Q: What surface does the nanobody cover on its target, a helix-turn-helix transcriptional regulator from the Burkholderia cepacia complex?

Target: MRTSVQSPPAKPAPLKLYRIAEVARMLGVCRATVYNLVRDDRLTLVKIGRRASGITAASVEALVTNRSVE

Starting nanobody: QVQLVESGGGSAQPGGSLRLSCAVSGSTSNLNSMGWFRQAPGKQRELVARIRKKRGATNYADSVKGRFTISRDNGWNTVYLQSNSLKPEDSAVYYCNVLIDRDDDPGIDSYWGQGTQVTVSS

A: It covers the target's helical face from Ala32 to Asp40, loop residue Asp41, the strand from Thr44 to Lys47, and Ala58. All structures and binding outcomes here are computed predictions, not measurements. Numbering is sequential along each chain, not by an antibody scheme. Substituted residues belong to the binder, and the partners they touch belong to the target.

Q: The starting design is the incumbent, the best so far. How does a candidate with L99A and P106I compare? In CDR3, Leu99 rests on target Val38, while Pro106 touches Ala32 and hydrogen-bonds through its backbone to Arg39.

A: It is predicted to bind far worse. No reliable pose emerges. Alanine may be too short to cover Val38, though the two effects cannot be separated.

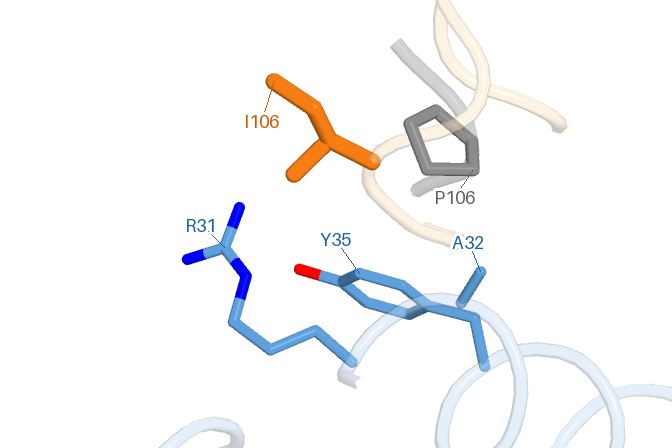
P106I overlaid on the incumbent's pose near Arg31, Ala32 and Tyr35, with the old side chain gray, the new orange and target residues blue. In every panel, a dashed line is a polar contact in that particular model; the text goes by what most predictions agree on, which may be fewer bonds.

Q: What about L99I, R102K and S110D? Leu99 meets Val38, Arg102 grazes Tyr35, and Ser110 lies against Leu45, hydrogen-bonding to its backbone.

A: The calculation strongly disfavors them. The binder's placement is uncertain, but aspartate plausibly pays for burying charge against a nonpolar strand.

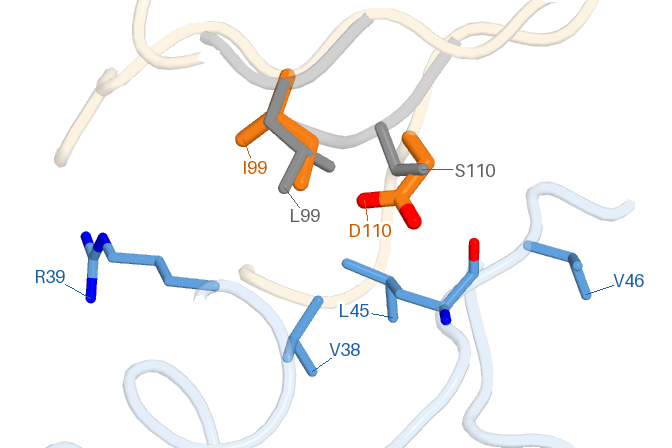
S110D and L99I overlaid near target Val38, Arg39, Leu45 and Val46.

Q: And R50H with S110E? Arg50 in CDR2 forms a salt bridge with Asp41, and Ser110 bonds to the Leu45 backbone.

A: Predicted affinity is much lower, with no dependable pose. Shorter, mostly neutral histidine probably cannot replace that salt bridge.

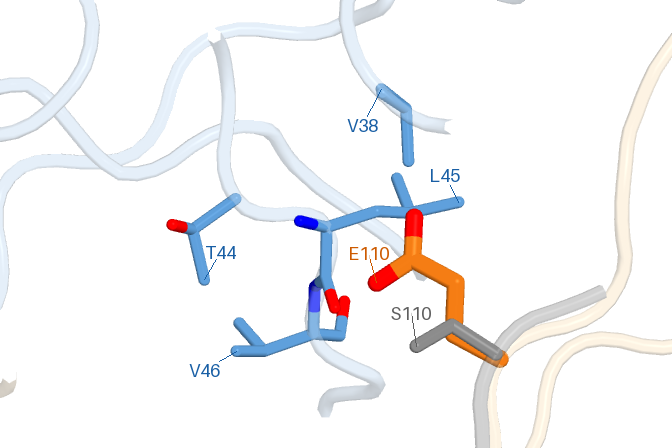
S110E overlaid near target Val38, Thr44, Leu45 and Val46.

Q: How do G107D and S110M fare? Gly107 in CDR3 makes a backbone hydrogen bond to Arg39, and Ser110 sits on Leu45.

A: They are far inferior by the score. The pose shifts: Asp107 pairs with Arg31 and touches Tyr35, Met110 keeps Leu45 contact, and Leu99 moves from Val38 to Arg39. Both original hydrogen bonds disappear, which the new salt bridge apparently cannot offset.

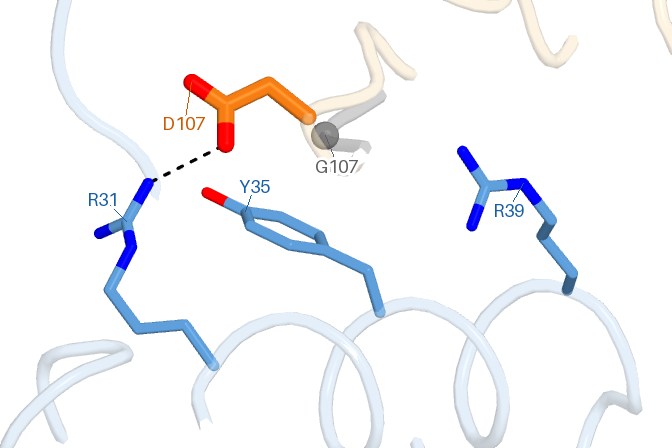
G107D with target Arg31, Tyr35 and Arg39.

Q: Take N32Y, D101Y and G107Q. All three sites meet Arg39: Asn32 of CDR1 faintly, Asp101 through a salt bridge, and Gly107 through its backbone.

A: The set is predicted to be very harmful. No trustworthy complex forms, perhaps because Arg39 loses its acidic partner.

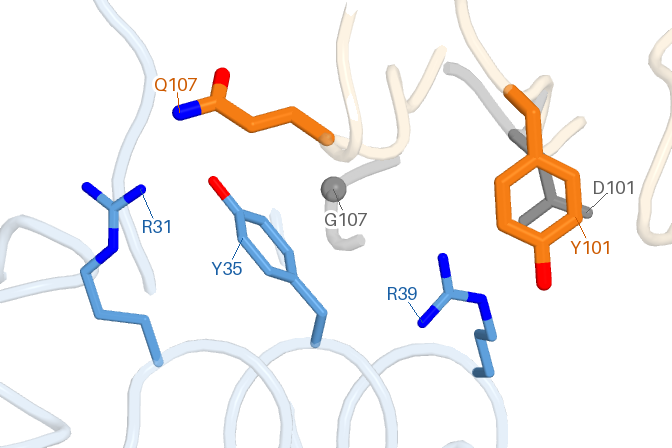
D101Y and G107Q overlaid near target Arg31, Tyr35 and Arg39.

Q: What of R52G, I108E and Y111F? Arg52 in CDR2 bonds to the Arg39 backbone, Ile108 leans on Tyr35 and Arg39, and Tyr111 on Lys47.

A: This candidate is predicted to bind much worse. It docks differently, with Glu108 salt-bridging and backbone-bonding to Lys47, Gly52 just brushing Asp41, and Phe111 lacking a steady partner. Charge at 108 probably suits the helix's hydrophobic patch poorly.

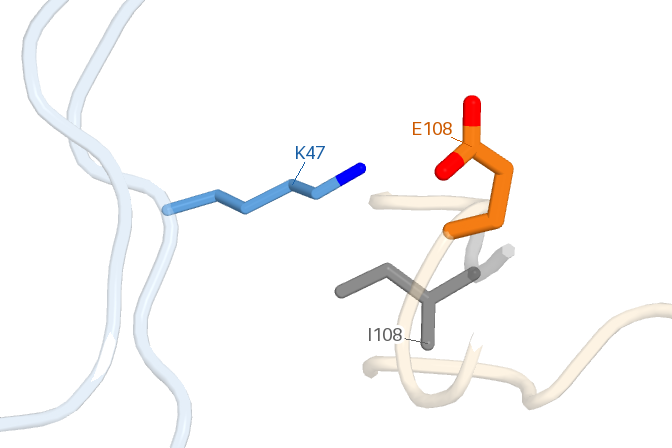
I108E by target Lys47, with the old binder laid onto the new pose.

Q: Suppose the substitutions are D101P, R102E and I108L. Asp101 pairs with Arg39, Arg102 skims Tyr35, and Ile108 touches both.

A: They are heavily disfavored by the calculation, and the pose is unresolved. Proline removes the charge facing Arg39 and may distort CDR3.

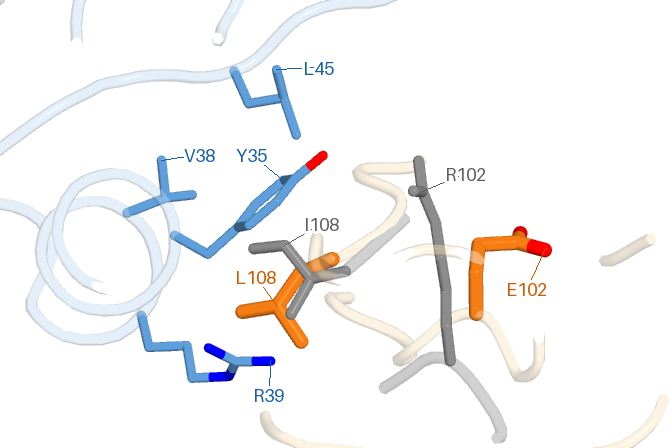
I108L and R102E overlaid near target Tyr35, Val38, Arg39 and Leu45.

Q: How about N32D, R52E and P106Y? Asn32 grazes Arg39, Arg52 and Pro106 hydrogen-bond with it, and Pro106 also covers Ala32.

A: Predicted affinity falls sharply. With no credible pose, one can only suspect repulsion between Glu52 and the target's Asp40 and Asp41.

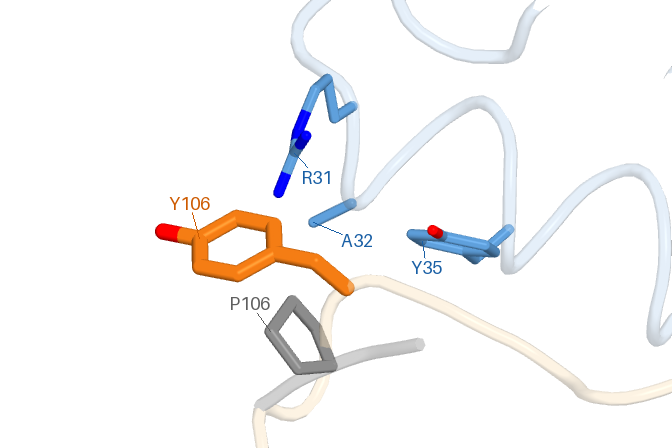
P106Y overlaid near target Arg31, Ala32 and Tyr35.

Q: And G107Q with S110T? Gly107 bonds to Arg39, and Ser110 to the Leu45 backbone.

A: The pair is favored by the calculation and becomes the incumbent. Gln107 keeps the backbone bond and lies against Tyr35. Thr110 contacts Leu45 and Val46, though without the hydrogen bond in this model. Added packing on both helix and strand likely explains the gain. Glutamine's earlier failure may therefore reflect its companions.

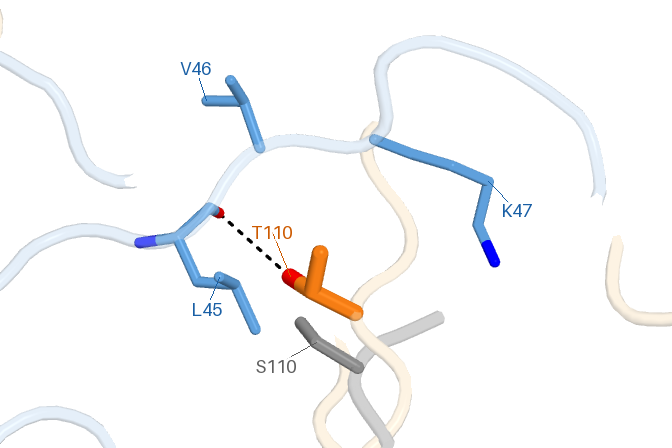
S110T with target Leu45, Val46 and Lys47.

Q: From there, what do R52D and D101E do? Arg52 now pairs with Asp41 as well as the Arg39 backbone, and Asp101 pairs with Arg39.

A: They are predicted to do great harm, leaving no convincing pose. Glu101 preserves its charge, so the likelier culprit is Asp52 facing another acid.

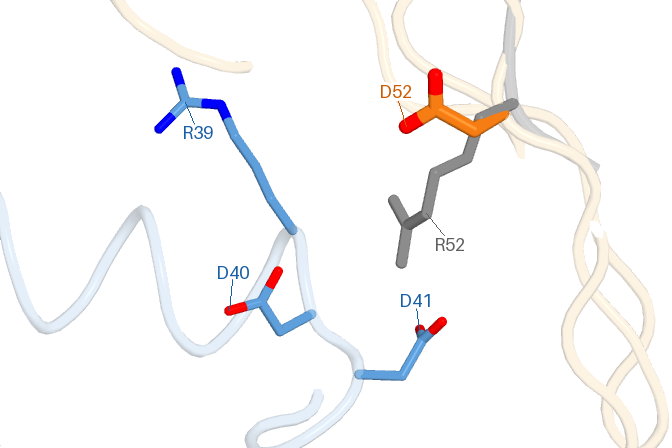
R52D overlaid near target Arg39, Asp40 and Asp41.

Q: Consider N32F, L99V and T110N. Asn32 skims Arg39, Leu99 now only brushes Val38 and Arg39, and Thr110 covers Leu45 and Val46.

A: By the score, the candidate is greatly inferior. Its docking is uncertain. Valine shortens the reach toward Val38, and asparagine lacks threonine's methyl group, so packing may suffer.

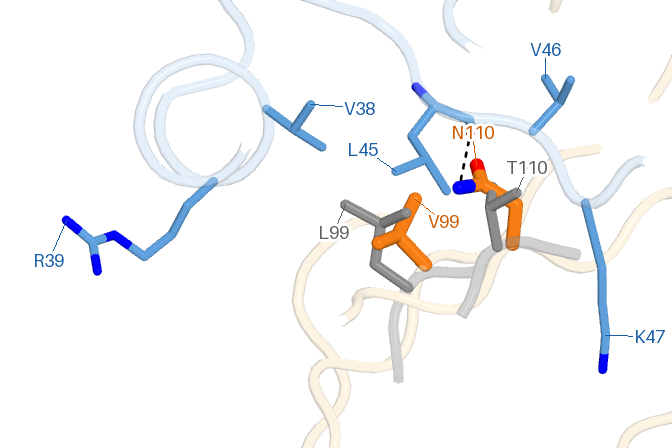
T110N and L99V with target Val38, Arg39, Leu45, Val46 and Lys47.

Q: What happens with L99I, Q107N and T110K? Leu99 grazes Val38 and Arg39, Gln107 engages Tyr35 and Arg39, and Thr110 meets Leu45 and Val46.

A: Much worse binding is predicted, without a settled pose. Long, charged lysine may fit badly against the strand.

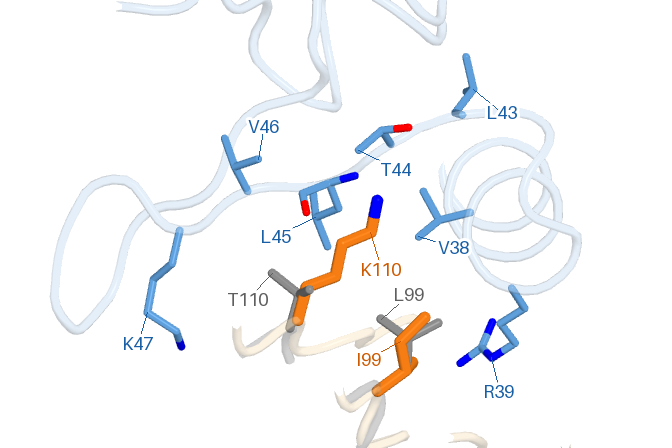
T110K and L99I overlaid near target Val38, Arg39, Leu45 and Val46.

Q: And N32H, P106I and I108V? Asn32 brushes Arg39. Pro106 touches Ala32 and Tyr35 and bonds to Arg39, while Ile108 contacts Tyr35, Val38, Arg39 and Leu45.

A: Predicted affinity is higher, and all three enter the incumbent. His32 settles against Arg39, Ile106 preserves proline's contacts, and Val108 keeps only Tyr35 and Val38. Gln107 gains a hydrogen bond to Tyr35. CDR3 may sit better on the helix, but no single substitution can take the credit.

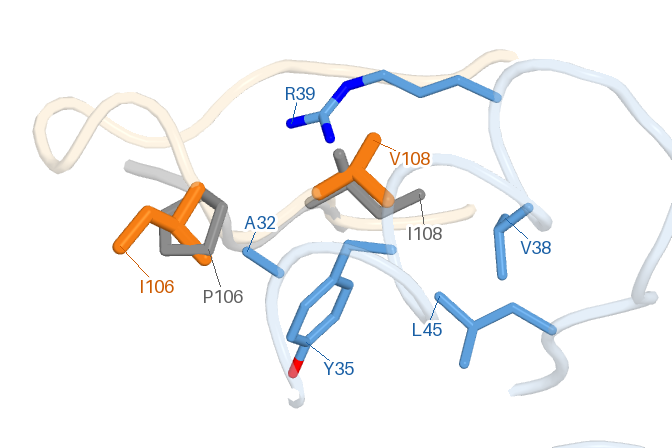
I108V and P106I with target Ala32, Tyr35, Val38, Arg39 and Leu45.

Q: How do H32L, R52Y and T110R compare? His32 rests on Arg39, Arg52 now pairs with Asp40, and Thr110 covers Leu45 and Val46, bonding to the Leu45 backbone.

A: The calculation disfavors them by a wide margin and finds no reliable pose. Tyrosine forfeits the salt bridge, and arginine probably crowds the strand.

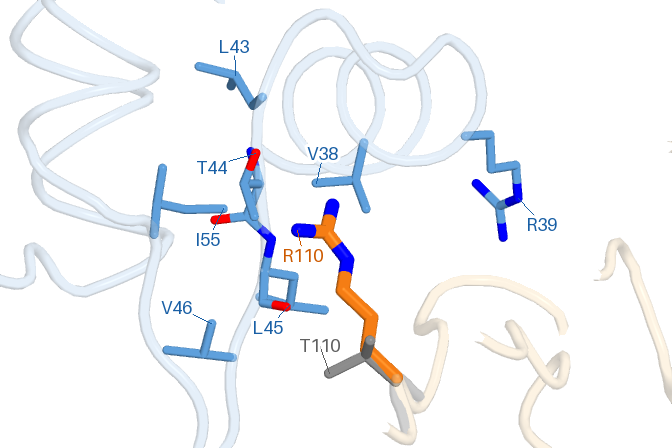
T110R overlaid near target Val38, Thr44, Leu45 and Val46.

Q: What about H32F and Y111F, where His32 lies on Arg39 and Tyr111 on Lys47?

A: The candidate is predicted to bind worse. Both rings keep their partners, but the pose shifts. Arg52 loses Asp40, and Leu99 and Val108 lose Val38. Those losses seem to outweigh new contacts from binder Phe37 to Thr44 and from Val108 to Arg39 and Leu45.

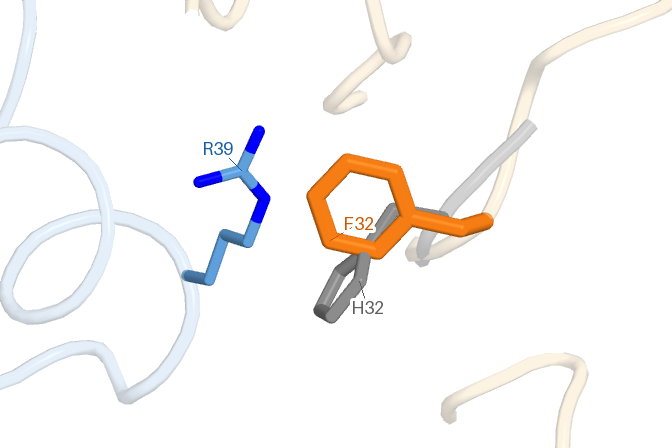
H32F by target Arg39, with the old binder laid onto the new pose.

Q: And L99Y with Q107L? Leu99 sits on Val38, while Gln107 lies on Tyr35 and hydrogen-bonds to it and to Arg39.

A: They are far inferior by the score. Tyr99 touches Val38, Arg39 and Asp41, bonding to Asp41 and the Val38 backbone. Leu107 keeps its contacts except the Tyr35 hydrogen bond. Ile106 leaves Ala32 and Thr110 leaves Val46, perhaps displaced by tyrosine's bulk, but the contacts hardly explain so large a drop.

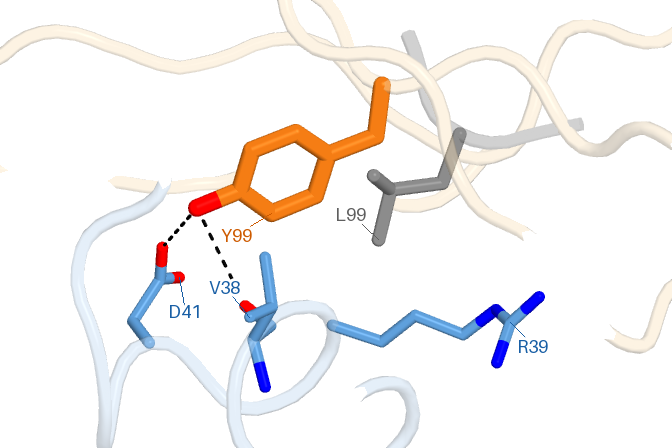
L99Y with target Val38, Arg39 and Asp41.

Q: How do V108P and T110I fare? Val108 touches Tyr35 and Val38, and Thr110 covers Leu45 and Val46 with a bond to the Leu45 backbone.

A: Predicted affinity is far lower. In a shifted pose, Pro108 and Leu99 trade Val38 for Arg39, and Ile110 retains only Leu45 packing. Gln107 loses its Arg39 bond and Tyr111 leaves Lys47. Proline's rigidity and the missing hydroxyl may both unseat CDR3.

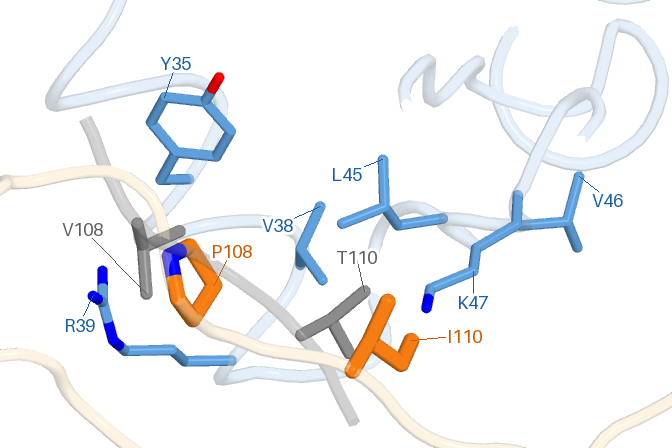
V108P and T110I with target Tyr35, Val38, Arg39, Leu45, Val46 and Lys47.

Q: Which design is best overall?

A: The incumbent carrying N32H, P106I, G107Q, I108V and S110T. It is predicted to bind far better than the start, with a confidently modelled interface.

Final nanobody: QVQLVESGGGSAQPGGSLRLSCAVSGSTSNLHSMGWFRQAPGKQRELVARIRKKRGATNYADSVKGRFTISRDNGWNTVYLQSNSLKPEDSAVYYCNVLIDRDDDIQVDTYWGQGTQVTVSS

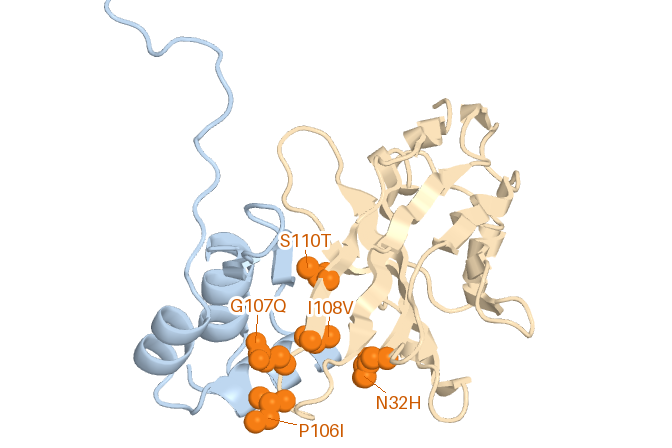
The final complex, with the target pale blue, the binder pale orange and substituted side chains as orange spheres.

Q: What does this target want from a binder?

A: The predictions favor matched charges: binder Arg50 and Arg52 facing target Asp41 and Asp40, and Asp101 facing Arg39, with His32 alongside. On the helix, they favor aliphatic Leu99, Ile106 and Val108 over Ala32, Tyr35 and Val38, plus Gln107 hydrogen-bonding to Tyr35. On the strand, they favor small, hydroxyl-bearing Thr110 at Leu45, Tyr111 on Lys47, and framework Trp112 on Thr44 and Val46.

Since substitutions always come in groups, the warnings are inferences. The predictions argue against removing those charges, replacing Leu99, putting an acid or proline at 108, and placing bulk or charge at 110.